Q: The target is an ArsR/SmtB family transcription factor from Actinomycetes: MHFIAGDWEQRPGVPQSLIRDRLAAIAEPGRFEMCRHLLGEPITTSELAKRMGVSEPQVSRHLKRLRQVGLVTSRREGRMIYHRLHPQLVLSLGSDVLTAIMR

The starting design is a 75-residue minibinder: HPTIEDFLEFLAKISPKLKEIFEEALEEQGGNVAKAFHAFELTVYDEDPEMLKRLNNDPEYEAFFEELLAQYENQ

Folding the sequences together gives this model.
Amino acid sequence: MHFIAGDWEQRPGVPQSLIRDRLAAIAEPGRFEMCRHLLGEPITTSELAKRMGVSEPQVSRHLKRLRQVGLVTSRREGRMIYHRLHPQLVLSLGSDVLTAIMR
Amino acid sequence: HPTIEDFLEFLAKISPKLKEIFEEALEEQGGNVAKAFHAFELTVYDEDPEMLKRLNNDPEYEAFFEELLAQYENQ
Repeated sequence: MHFIAGDWEQRPGVPQSLIRDRLAAIAEPGRFEMCRHLLGEPITTSELAKRMGVSEPQVSRHLKRLRQVGLVTSRREGRMIYHRLHPQLVLSLGSDVLTAIMR
Repeated sequence: HPTIEDFLEFLAKISPKLKEIFEEALEEQGGNVAKAFHAFELTVYDEDPEMLKRLNNDPEYEAFFEELLAQYENQ
């Protein structure tokens, strides 16, 4: 058994409010579905809207929420703006939640 | 109904630089408000991440974001 509960409880971690905000952001069905499209190659707002069958403003609202909690990053390349899911934060989300609950 | 000009005045009260960044973003994105907000926020983050954090915590900024996007909606 390599898990040591004390280490989790003693370490400074992601603030509980940020963890809850990340959960709320991903729980919305449209944003959850959008995350599926954000896992692959970086993607533009227009292509995301096309794939999901929703308006560009709606995609922008979802992307802004996900960026605000740090789950999505965006990068400019020329005149295009590409978005993607932050893979390390998604990967650690479960352990972040467990750590917050244990406190 | 808030306008883009109302939003630019709001930004200018905080900083003339913010107004300039949004004007350039809007021109760069061909008038597409949804893309302009993304470009604007990227530029602000690159120059002053704390300023972007303050904007995102400002209810007036968030209201402009929602209201201008609603006017530009392409269903």

What is the site like?

A: It spans target helices bearing Thr45, Pro57, Ser60, Arg61, Lys64, Arg67 and Gln68, plus strands and a loop from Ser74 to His83. All structures and binding changes here are computational predictions, not observations.

Q: The starting design has no reliable pose, so its Leu42 has no assignable contacts. What does L42I do?

A: The modelled interface improves, making this the best design so far. Ile42 rests against target Ser74, Arg75 and Arg76. Branching closer to the backbone may fit this strand better.

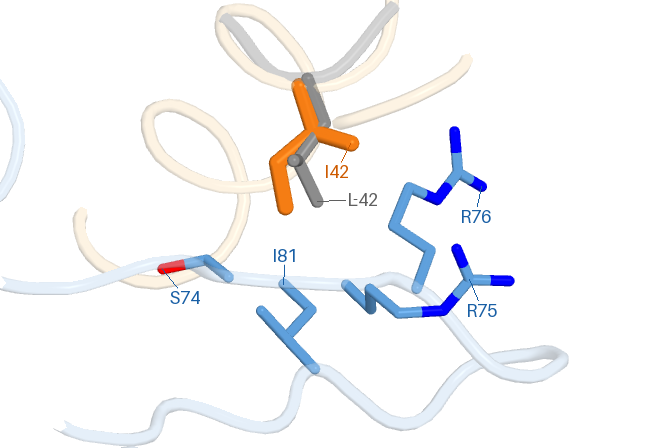
L42I beside target Ser74, Arg75 and Arg76, with the old side chain gray, the new one orange and target residues blue. Throughout, dashed lines are the polar contacts of just the one model drawn; some don't hold up in repeat predictions, and the text doesn't count them.

Q: Binder Glu41 forms salt bridges with target Lys64 and Arg67, and binder Leu69 touches target Pro57 and Arg61. What about E41D with L69Q?

A: Predicted binding is essentially unchanged, and neither substitution is kept. Asp41 pairs only with target Arg67, while Gln69 touches target Pro57 and hydrogen-bonds to Ser60. New polar contacts may offset the losses.

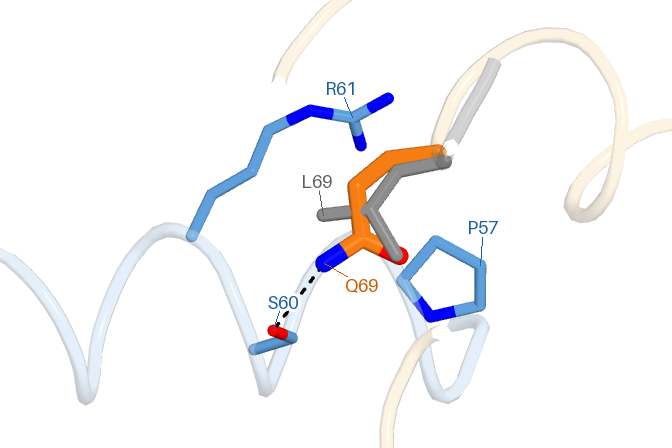
L69Q near target Pro57, Ser60 and Arg61.

Q: And A39S with E62L, where the alanine touches target Arg76 and the glutamate pairs with target Lys64?

A: Predicted binding is greatly reduced, with no dependable pose. Losing a nonpolar contact, a salt bridge or both could be responsible.

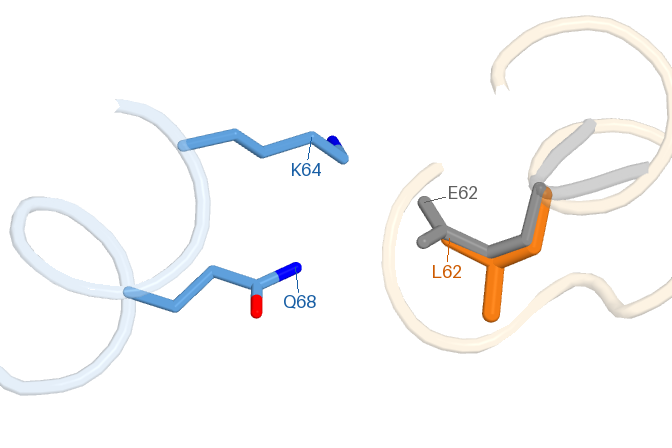
E62L laid onto the earlier pose, near target Lys64 and Gln68.

Q: Binder Thr43 hydrogen-bonds to target Arg76, and binder Phe65 lies against target Arg61 and Lys64. How do T43W and F65Y fare?

A: The modelled interface is about as good as before, so neither is adopted. Trp43 leans on target Arg76, which loses binder Ala39. Tyr65 touches target Lys64 and hydrogen-bonds to Ser60, so gains and losses may cancel.

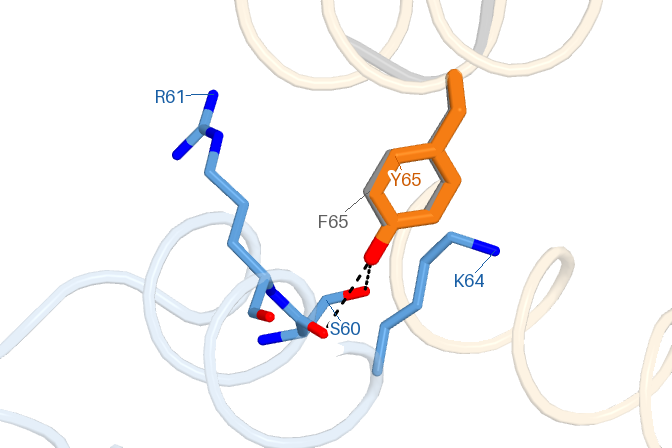
F65Y with target Ser60, Arg61 and Lys64.

Q: Binder His38 touches target Thr45, Ser60, Leu63, Ile81 and His83, and hydrogen-bonds to Arg67. What if H38F accompanies F65E?

A: Predicted binding is reduced, and the mutant cannot be placed reliably. Phe38 gives up side-chain hydrogen bonding and Glu65 gives up an aromatic surface; either might matter.

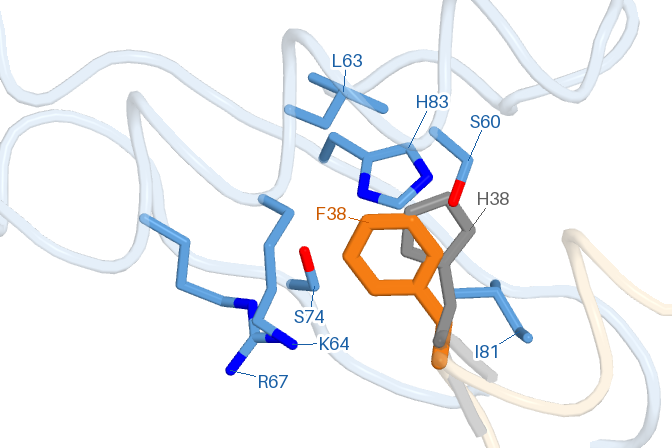
H38F among target Ser60, Leu63, Arg67, Ile81 and His83.

Q: Binder Lys35 and Asn56 hydrogen-bond to target Ser46 and Lys64, respectively. What comes of K35L with N56D?

A: Predicted binding is improved, and both join L42I in the best design so far. Leu35 meets target Thr45, while Asp56 forms a salt bridge with target Arg67 and a hydrogen bond with Gln68. Removing a positive charge and adding a negative one plausibly suits this basic site, though their effects cannot be separated.

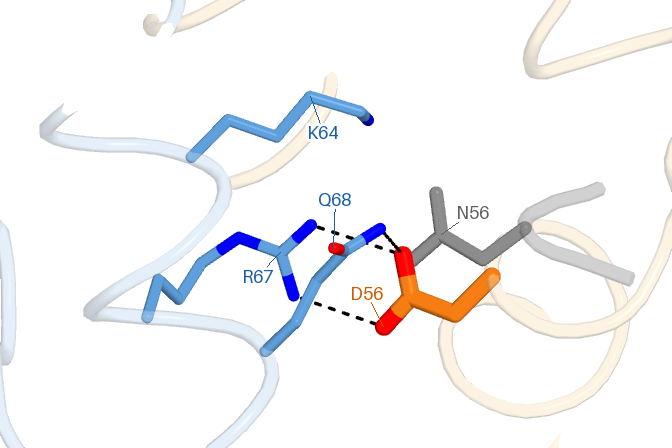
N56D beside target Lys64, Arg67 and Gln68.

Q: Binder Leu52 only grazes target Arg67. What happens when it and the new aspartate change through L52G and D56S?

A: The modelled interface deteriorates sharply. Gly52 makes no lasting contact, and Ser56 just brushes target Gln68. The lost salt bridge may matter, and glycine may also loosen the binder's helix.

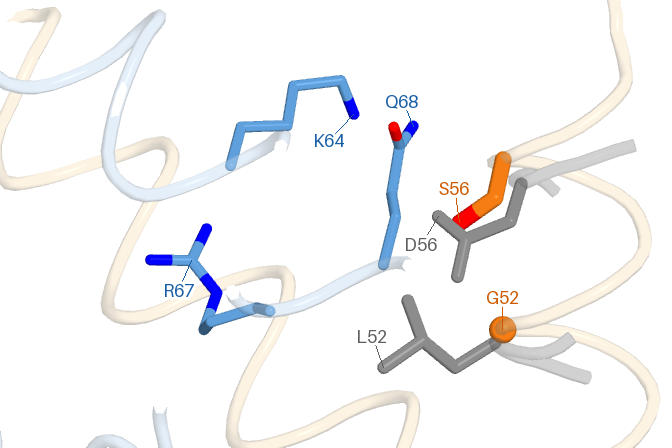
D56S and L52G near target Lys64, Arg67 and Gln68.

Q: Binder His38 now contacts target Ser60, Leu63, Ile81 and His83, and binder Phe65 still touches target Arg61 and Lys64. What about H38Q with F65Y?

A: The modelled interface improves, and this mutant becomes the best design so far. Gln38 hydrogen-bonds to target Thr45 and Ser60, and Tyr65 rests on target Lys64. Glutamine's flexible amide may suit those two hydroxyls, but neither substitution is tested alone.

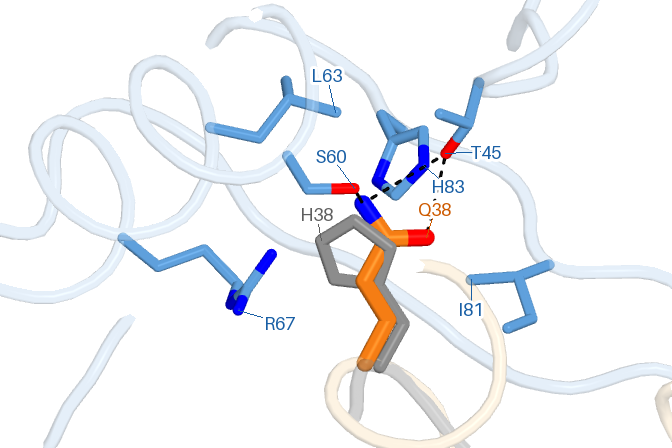
H38Q among target Thr45, Ser60, Leu63, Ile81 and His83.

Q: And E41P with L69K, replacing the glutamate paired with target Lys64 and Arg67 and the leucine on target Pro57 and Arg61?

A: Predicted binding is much reduced. The pose changes, with Pro41 against target Arg76 and Lys69 lacking a steady partner. Proline probably disturbs the helix besides removing the charge, and target Arg61 may repel the lysine.

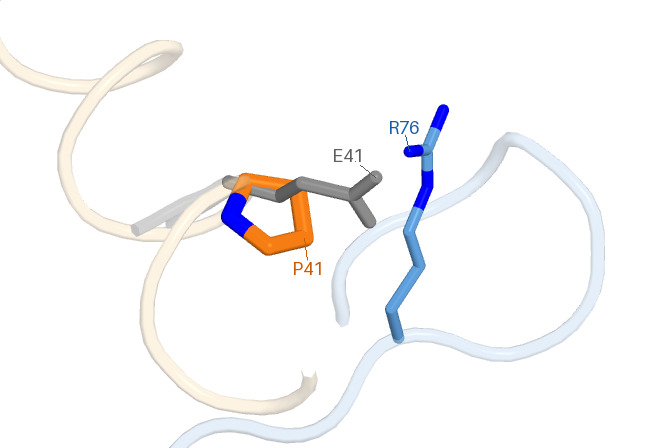
E41P near target Arg76, with the old binder laid onto the new pose.

Q: Binder Ile42 now touches target Ser74 and Arg76. What does I42Y do?

A: The modelled interface deteriorates. Tyr42 reaches target Arg75 as well, but binder Gln38 loses its hydrogen bond to target Ser60, and binder Ala39 leaves target Arg76. The larger ring may displace its neighbours.

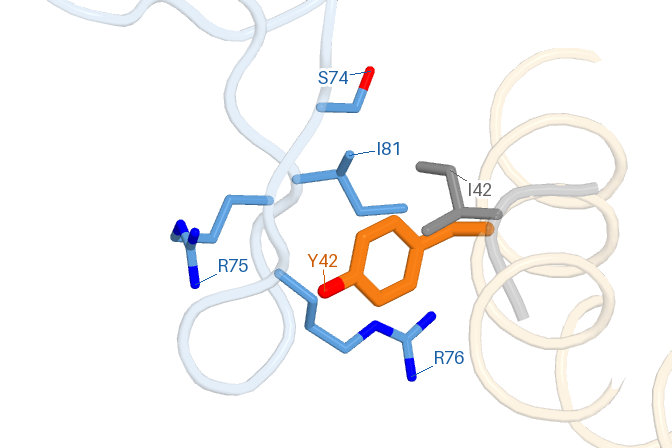
I42Y beside target Ser74, Arg75 and Arg76.

Q: What about Q38F with L69Q, where the old residues hold target Thr45 and Ser60, and Pro57 and Arg61, respectively?

A: There is a large reduction in predicted binding. Phe38 lies against target Leu63, Ile81 and His83 without the hydrogen bonds, and Gln69 keeps only target Pro57. L69Q is tolerated alongside E41D, which points tentatively to Q38F.

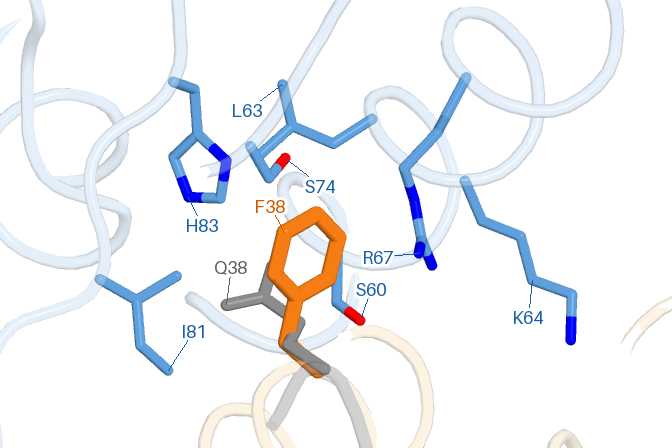
Q38F among target Ser60, Leu63, Ile81 and His83.

Q: Binder Glu28 pairs with target Arg76 and touches Arg79. How does E28I fare?

A: Predicted binding is reduced. Ile28 still touches target Arg79 but cannot form the salt bridge, suggesting that the charge matters here.

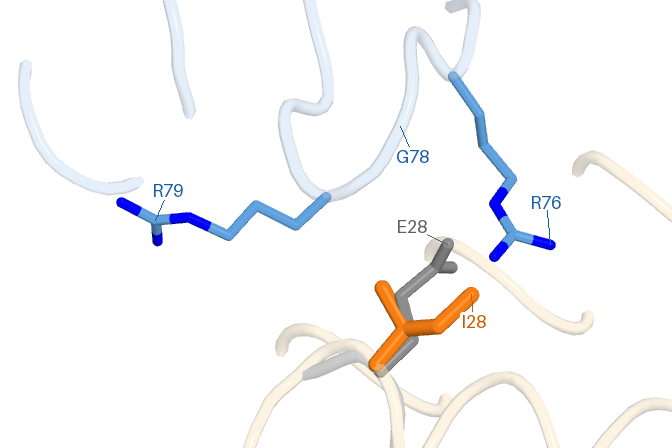
E28I near target Arg76, Gly78 and Arg79.

Q: Binder Leu35 touches target Thr45, while binder Asp56 now pairs with target Lys64 and hydrogen-bonds to Gln68. What follows from L35M with D56H?

A: The modelled interface deteriorates. Met35 adds contact with target Ile81, and His56 keeps target Gln68 but lacks the salt bridge. The extra packing may not repay the lost charge.

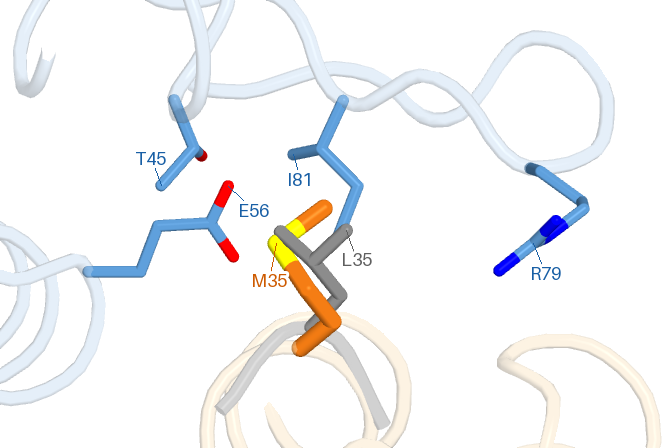
L35M beside target Thr45 and Ile81.

Q: Binder Asn32 hydrogen-bonds to target Glu56, and binder Glu66 pairs with target Arg61. What do N32A and E66W do?

A: Predicted binding is strongly reduced. Ala32 has no stable contact, and Trp66 merely lies against target Arg61. Either lost polar interaction could contribute.

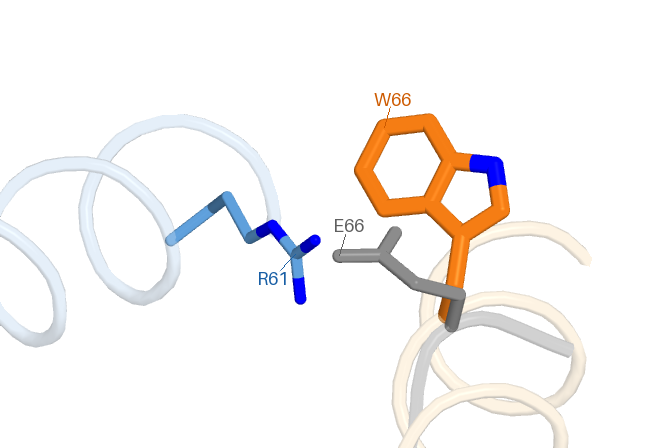
E66W beside target Arg61.

Q: And E28K with E41R, at the glutamates paired with target Arg76 and with Lys64 and Arg67?

A: The modelled interface deteriorates severely, leaving no trustworthy pose. Repulsion from these basic target residues is the likely cause.

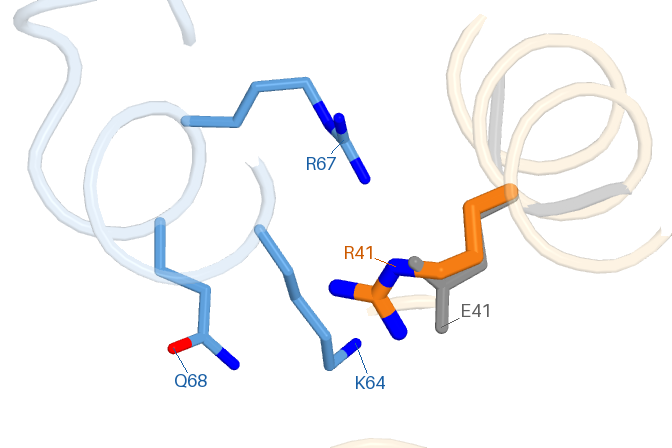
E41R laid onto the earlier pose, near target Lys64, Arg67 and Gln68.

Q: Binder Gln29 hydrogen-bonds to the backbone of target Arg79, and binder Gln38 to target Thr45 and Ser60. What about Q29R with Q38S?

A: Predicted binding is greatly reduced. Arg29 keeps the backbone bond, but Ser38 only skims target Ser60, Arg67 and Ile81. Binder Glu28, Ala39 and Ile42 all lose target Arg76. Serine may be too short, and the added positive charge may also interfere.

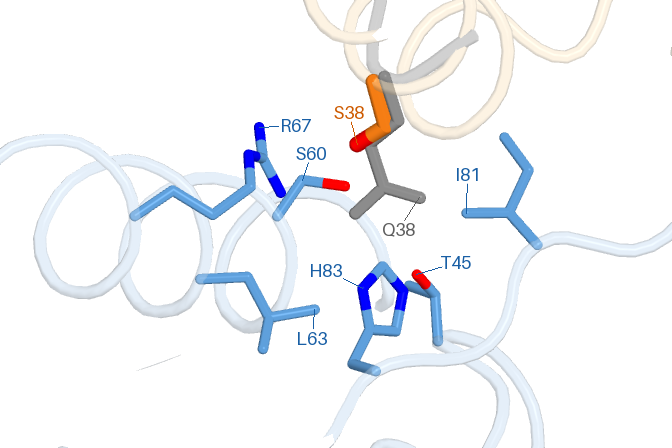
Q38S among target Thr45, Ser60, Arg67 and Ile81.

Q: Which design is best overall?

A: The one carrying K35L, H38Q, L42I, N56D and F65Y: HPTIEDFLEFLAKISPKLKEIFEEALEEQGGNVALAFQAFEITVYDEDPEMLKRLDNDPEYEAFYEELLAQYENQ

Its predicted binding is greatly improved over the start, and its interface is modelled with confidence.

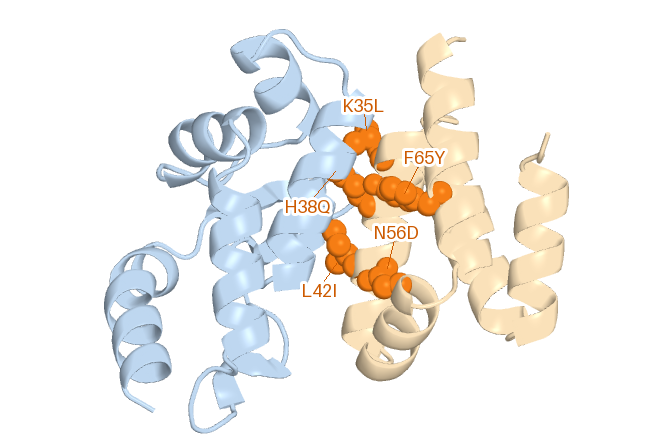
The final complex, with the target pale blue, the binder pale orange and side chains that differ from the start as orange spheres.

Q: What does this target want from a binder?

A: The predictions favor acids facing its basic residues: binder Glu28 at target Arg76, Glu41 at target Lys64 and Arg67, Asp56 at target Lys64, and Glu66 and Glu73 at target Arg61.

On the binder's third helix, they favor isoleucine over leucine or tyrosine at 42, against the target strand. The preferred design also has a glutamine at 38 reaching target Thr45 and Ser60, nonpolar residues at 35, 39 and 69, and an aromatic at 65, although that evidence comes from paired substitutions.

They argue against removing or reversing the interface's negative charges. Less certainly, they also disfavor phenylalanine or serine at 38, and proline or glycine within the contacting helices.